A phenylalanine on a target helix, with a second one right beside it, marks this site on a TerB family tellurite resistance protein from Clostridium. The designs are 66-residue, two-helix minibinders. Every structure here is computed, so each conclusion about binding is a prediction rather than a measurement.

Target sequence, possibly a single domain: MNIREILKTEDSKLNFLRGLIRLSKIDGNVSDEEKLFFSQTAVQLEMKEESISLLENCWLSDEKIEVEFKTKRESLFFIQQAVQLCAMDGVYHDNEIKEIKLLGNELGLLESSIEKIEIWVEDGLKWQALGEHLLDIEA

Starting binder: SSEKTIAFLISFRLQIPLDDLEDALEAKVRSGEITPEEAQREYDEARRAADAIMPVVKAKLRASQQ

This is the structural model for those sequences.
């Protein structure tokens, strides 16, 4: 997988980060620390300053954040990363599941494709958690 | 939560330079500057360095689950 090859354009980078910000807002406002890390990520993706400035609207506005991608590959990549973000602490809440399904449907993805991605990501997280647990016991 | 989002963004950002390194190494192999075995060793070393960061990030995330 190559992030730069998948997120080739300013629009794809911007929509990707907008979608992640939408998910981070489920629990409330985006913290100043989160804003910094989103901005640093945008810089590392080599986004233009105009595009980075547009991200500020995502945490300043209460309006629905809409996202779109030109390719199915980008949409699937976004959903995979979105599920990873939501599930990585071991708790994948109903509100997050609902929002990811809304995003997947808005992107034109089949429900079965979203569910397969969810299963795949959760299985990977369980495998990582098992490995970390084993290392903690033996350390 | 803020800790979950930050941990995710750190993990995501660590992958970007590894992708760049892989592309650069593939170009060097294609040109004959290095062998595929040399490229693999350099990539694996960089991967190990990046992976050393993730246990600290994950431990911080687990602490935030309380």
């Amino acid at each position: 997988m190559n992030i730069r090859e998948i997120l080739k354009t300013e629009d794809s980078k911007l929509n990707f980060l907008r979608g992640l910000i939408r998910l981070s807002k489920i629990d409330g406002n985006v913290s100043d620390e989160e804003k910094l890390f989103f901005s640093q990520t945008a810089v590392q993706l080599e986004m233009k300053e105009e595009s980075i400035s547009l991200l500020e609207n995502c945490w300043l506005s209460d309006e629905k954040i809409e996202v779109e991608f030109k390719t199915k590959r980008e949409s699937l990549f976004f959903i995979q990363q979105a599920v990873q973000l939501c599930a990585m602490d071991g708790v994948y809440h109903d509100n997050e599941i609902k929002e990811i399904k809304l995003l997947g449907n808005e992107l034109g993805l089949l429900e079965s494709s979203i569910e397969k991605i969810e299963i795949w990501v959760e299985d990977g997280l369980k495998w990582q958690a098992l490995g970390e647990h084993l290392l903690d016991i033996e350390a | 939560s803020s800790e979950k989002t930050i941990a995710f963004l750190i993990s995501f950002r660590l992958q970007i330079p590894l992708d760049d390194l892989e592309d650069a190494l593939e170009a060097k192999v294609r040109s004959g500057e290095i062998t595929p075995e040399e490229a693999q060793r350099e990539y694996d070393e960089a991967r190990r360095a990046a992976d050393a960061i993730m246990p600290v990030v994950k431990a911080k995330l687990r602490a935030s689950q309380q």

That phenylalanine is the target's Phe37, and the binder's first helix lies across it. Each mutant is compared with the incumbent, the best design so far. Swapped residues are the binder's, and the partners they touch are the target's.

Lys58→Leu changes a second-helix residue with no steady target contact. A quick pass predicts that it helps binding. The leucine finds no steady partner either, and binder Ser2 loses its hydrogen bond to Glu34, so the contacts leave the gain unexplained. This mutant becomes the incumbent.

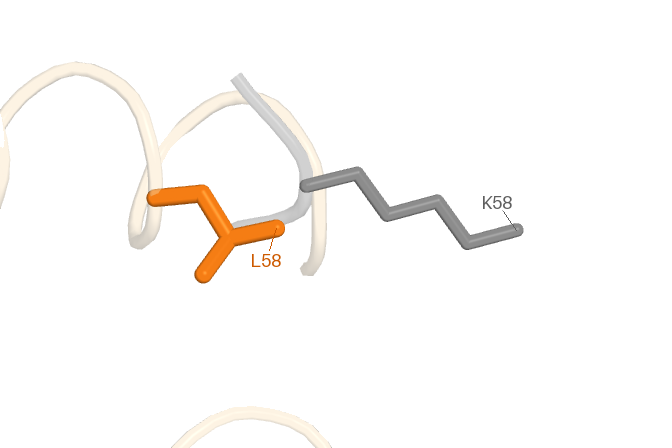
Lys58→Leu, with the old side chain gray and the new one orange; target residues, blue in close-ups, are too distant to appear. Dashes in these pictures mark polar contacts in a single prediction; the discussion ignores those that don't recur across predictions.

Leu9→Lys replaces a first-helix leucine resting against Phe37 and Phe38. Here predicted binding drops sharply. The mutant has no reliable placement, probably because a charge suits this aromatic patch poorly. Leu9 stays.

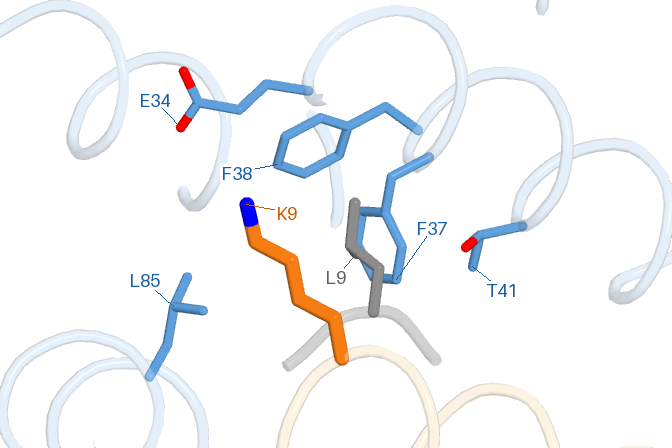
Leu9→Lys beside target Glu34, Phe37 and Phe38.

Lys28→Arg alters a first-helix position without a steady partner. According to the prediction, the binder is no better or worse at holding the target. Arginine keeps the charge and also makes no lasting contact. The incumbent stands.

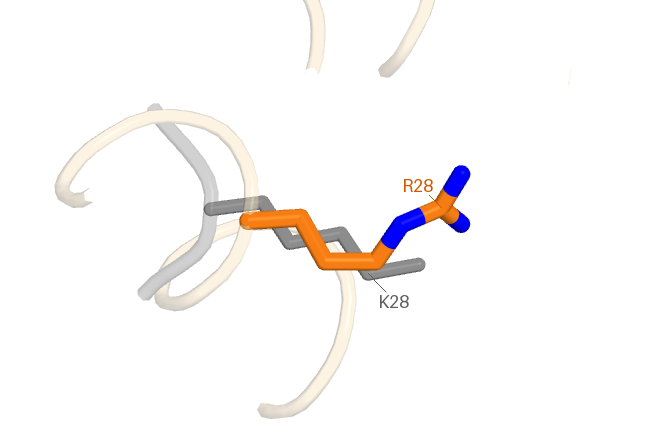
Lys28→Arg, with no target residue near enough to draw.

Ile10→Leu changes another first-helix neighbor of Phe37. On a quick pass, predicted binding seems unchanged. Leucine covers the same ring, suggesting that either shape serves. Binder Val57 also reaches Phe37, while binder Arg13 loses its hydrogen bonds to Gln44. Ile10 stays.

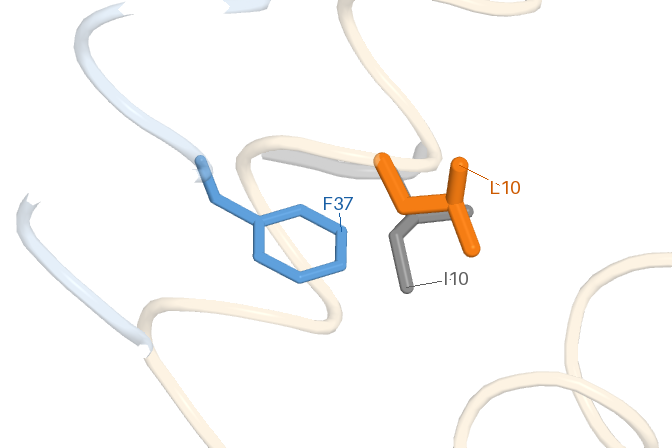
Ile10→Leu beside target Phe37.

Arg13→Pro/Ile16→Gly changes the middle of the first helix. Arg13 hydrogen-bonds to Gln40 and Gln44 and lies against Thr41; Ile16 touches Ile3, Gln44 and Leu45. Here computed binding falls steeply, and no dependable pose emerges. Both swaps strip away contacting side chains and tend to destabilize helices, so either could be responsible. Neither is kept.

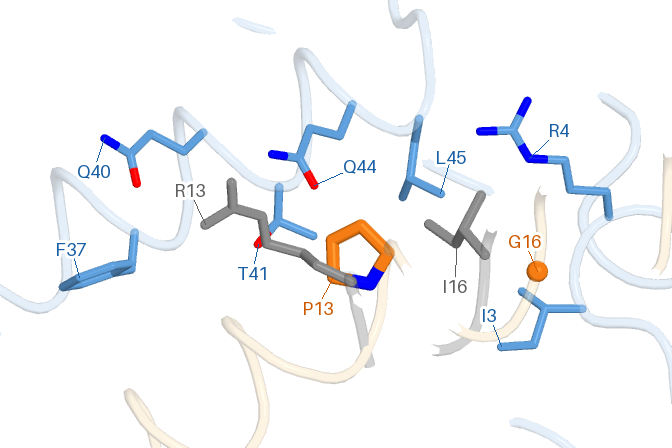
Arg13→Pro/Ile16→Gly near target Ile3, Gln40, Gln44 and Leu45.

Leu9→Ile/Leu61→Ser changes the leucine on Phe37 and Phe38 and a second-helix leucine touching Glu33. The prediction makes this binder far worse at holding the target. Ile9 still meets both rings, while Ser61 only grazes Asp89. Binder Leu58 and Arg62 now reach Met88 and Asp89, suggesting a shifted second helix. The cost cannot be divided between the swaps, and both are dropped.

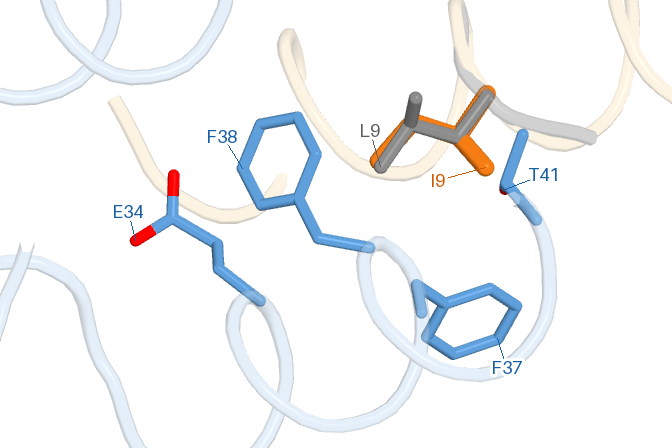
Leu9→Ile beside target Phe37 and Phe38.

Leu9→Ser/Ile16→Ser replaces the residues contacting the phenylalanine pair and the Ile3/Leu45 patch. A quick computational pass suggests that this hurts binding badly. The binder cannot be placed with confidence, plausibly because small polar side chains leave both greasy surfaces uncovered. The incumbent stands.

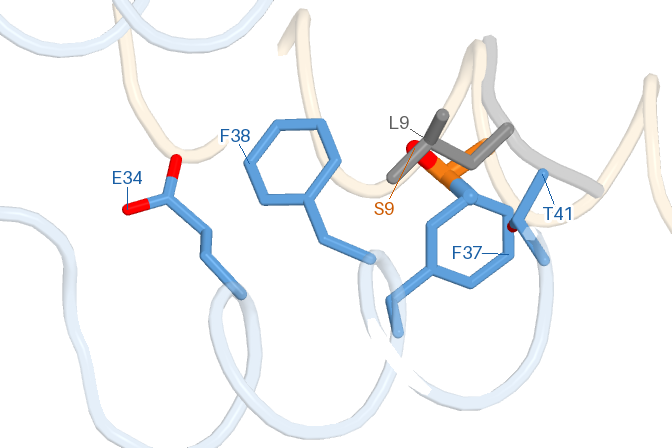
Leu9→Ser beside target Phe37, Phe38 and Thr41.

Lys4→Tyr replaces a lysine early in the first helix that forms a salt bridge with Glu96, hydrogen-bonds to the Cys86 backbone and touches Met88 and Asp89. Here the swap lowers predicted binding. Tyrosine keeps contact with Met88 and Asp89 but loses the polar links, and its bulky ring may fit awkwardly. Lys4 stays.

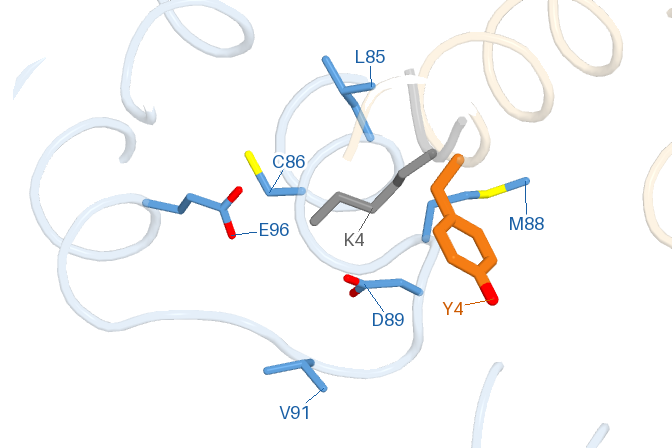
Lys4→Tyr near target Cys86, Met88, Asp89 and Glu96.

Phe8→Met/Leu61→Tyr changes a first-helix ring nestled among Leu20, Gln81, Gln84, Leu85 and Met88, plus the leucine on Glu33. According to the prediction, the binder holds the target far less well. Met8 retains only Leu85, Tyr61 still touches Glu33, and binder Lys4 slips off Met88 and Asp89. An underfilled pocket is a likely cause, though the tyrosine may contribute. Neither is kept.

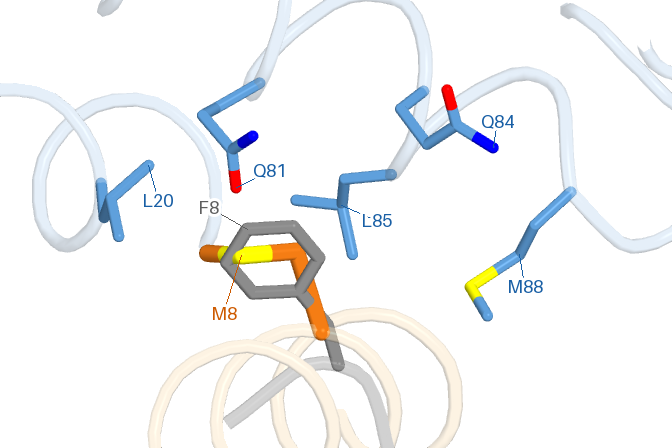
Phe8→Met among target Leu20, Gln81, Gln84, Leu85 and Met88.

Pro17→Ser replaces a first-helix proline that just brushes Gln44. On a quick pass, it seems to help predicted binding. Serine hydrogen-bonds to Gln44, while binder Thr5 gains contact with Ser24 and binder Ala7 with Met88. The new bond, and perhaps a less strained helix, could explain the gain. This mutant becomes the incumbent.

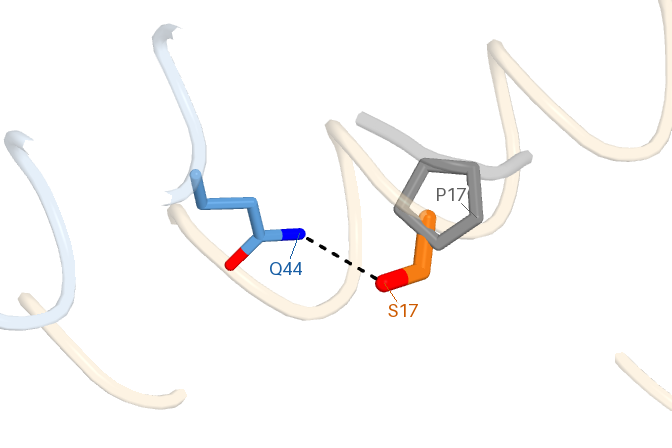
Pro17→Ser beside target Gln44.

Lys4→Val removes the lysine, which in this incumbent forms salt bridges with Asp89 and Glu96 and bonds to the Cys86 backbone. Here predicted binding holds steady. Valine touches Met88 and Asp89, and binder Phe12 gains Phe77. Since valine also gives up the polar links, tyrosine's penalty more likely reflects size or shape than lost charge. Lys4 stays.

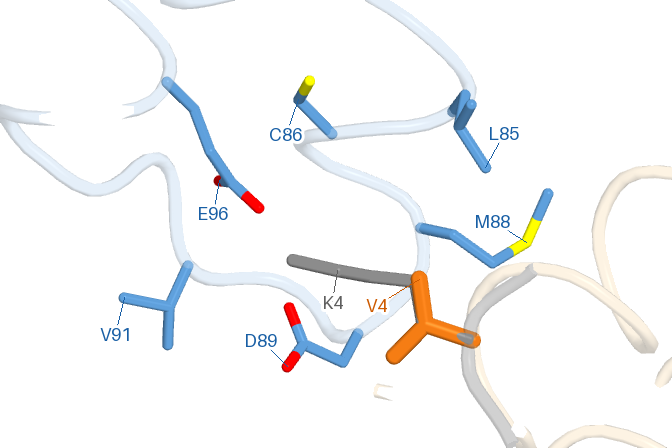
Lys4→Val near target Met88, Asp89 and Glu96.

Ile16→Leu/Pro55→Glu changes the residue on Ile3, Gln44 and Leu45, and a second-helix proline with no steady partner. The prediction makes the binder better at holding the target. Leu16 keeps those contacts and adds Arg4, Glu55 stays clear, and binder Leu61 gains Met88. A snugger fit at 16 or a more regular second helix could be the reason. Both swaps enter the incumbent.

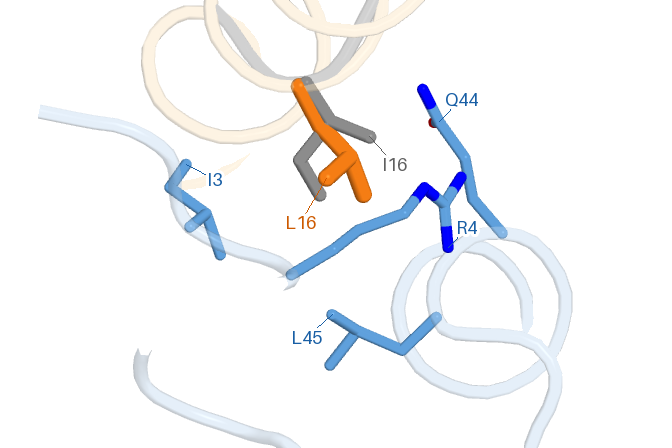
Ile16→Leu among target Ile3, Arg4, Gln44 and Leu45.

Gln15→Phe/Leu61→Phe replaces a first-helix glutamine touching Ile3 and the leucine now lying against Met88 and Asp89. A quick pass predicts that this hurts binding. Phe15 hardly reaches Ile3, Phe61 keeps only Asp89, and binder Ala7 loses Met88. One or both rings may be too bulky to settle in, and neither is kept.

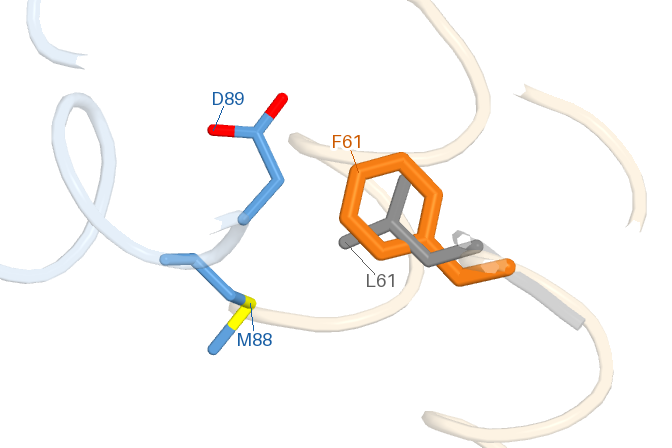
Leu61→Phe near target Met88 and Asp89.

Ile6→Leu/Arg62→Gln changes a first-helix residue on Glu33, Glu34 and Phe37, and a second-helix residue without steady contact. Here computed binding stays about level. Leu6 keeps the same partners and Gln62 gains none, which fits a conservative change, although binder Ser2 loses its hydrogen bond to Ser31. The incumbent stands.

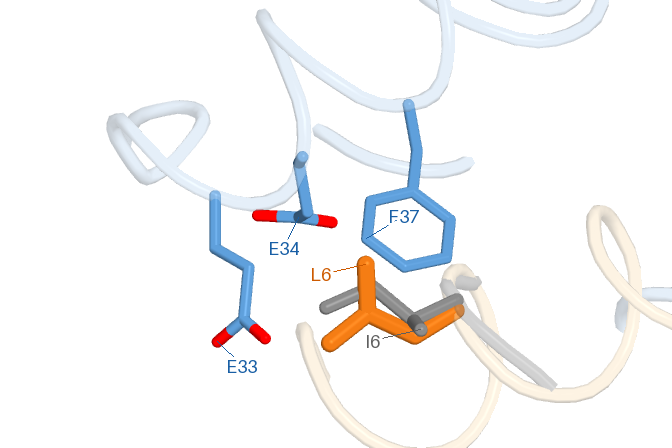
Ile6→Leu beside target Glu33, Glu34 and Phe37.

Phe12→Thr replaces a first-helix ring seated among Ile3, Phe16, Thr41 and Leu45. According to the prediction, the binder becomes worse at holding the target. Threonine only skims Ile3 and Thr41, apparently too short to fill this hydrophobic hollow. Phe12 stays.

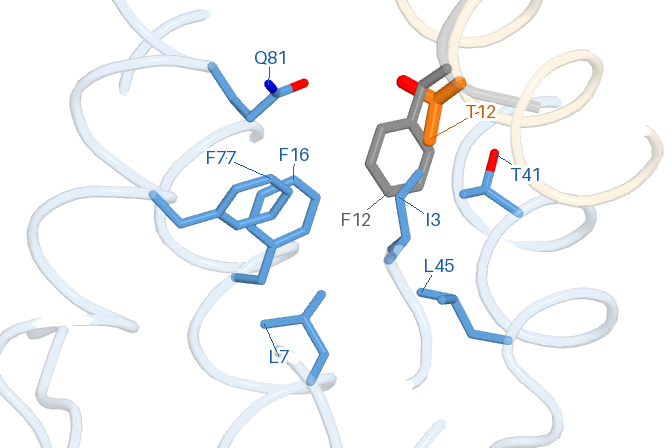
Phe12→Thr among target Ile3, Phe16, Thr41 and Leu45.

Leu16→Arg changes the leucine against Ile3, Arg4, Gln44 and Leu45. On a quick pass, predicted binding suffers. Arginine keeps these neighbors but brings its positive charge close to Arg4, so repulsion is a likely cause. Binder Arg13 also loses a hydrogen bond to Gln44. Leu16 stays.

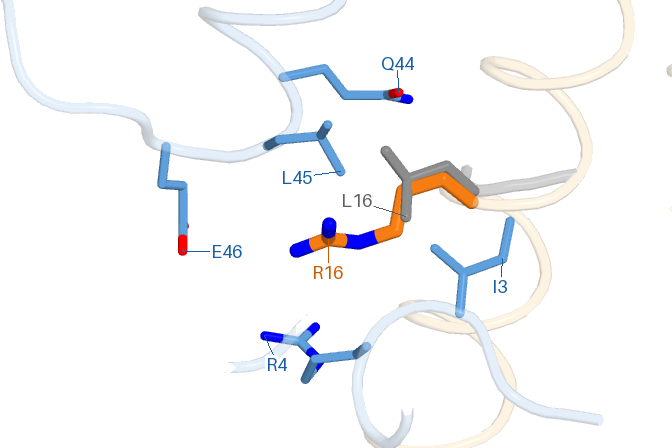
Leu16→Arg near target Ile3, Arg4, Gln44 and Leu45.

The best design carries Ile16→Leu/Pro17→Ser/Pro55→Glu/Lys58→Leu. Its predicted binding is far better than the start's, and its interface is confidently modelled, with Leu58 now touching Met88.

Final binder: SSEKTIAFLISFRLQLSLDDLEDALEAKVRSGEITPEEAQREYDEARRAADAIMEVVLAKLRASQQ

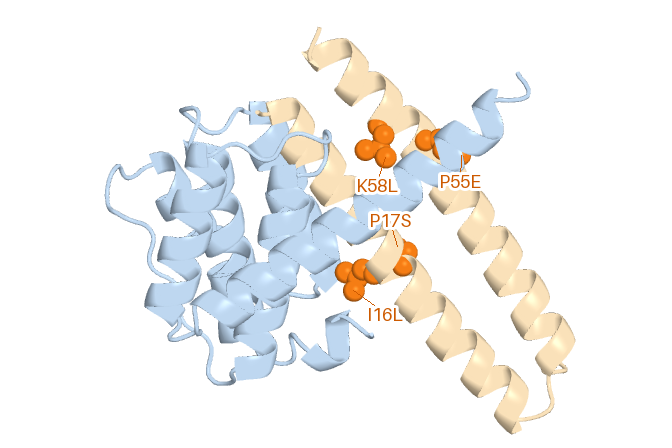
The final complex, with the target pale blue, the binder pale orange and the changed side chains as orange spheres.

For this target, the predictions favor a hydrophobic stripe along the binder's first helix: Phe8 in the pocket by Leu20 and Leu85, Leu9 on Phe37 and Phe38, Phe12 between Phe16 and Leu45, and Leu16 by Ile3. Either isoleucine or leucine appears to serve at binder positions 6 and 10. At the polar rim, the favored design uses Arg13 and Ser17 to hydrogen-bond to Gln44, while binder position 4 accepts lysine or valine. It also keeps leucines at 58 and 61 near Met88 and sheds the prolines at 17 and 55.

The predictions argue against positive charge at binder positions 9 and 16, a small residue at 12 and tyrosine at 4. Shrinking 8, putting serine at 9, serine or glycine at 16, proline at 13 or phenylalanine at 15, and replacing Leu61 also look risky, though that evidence comes only from paired swaps.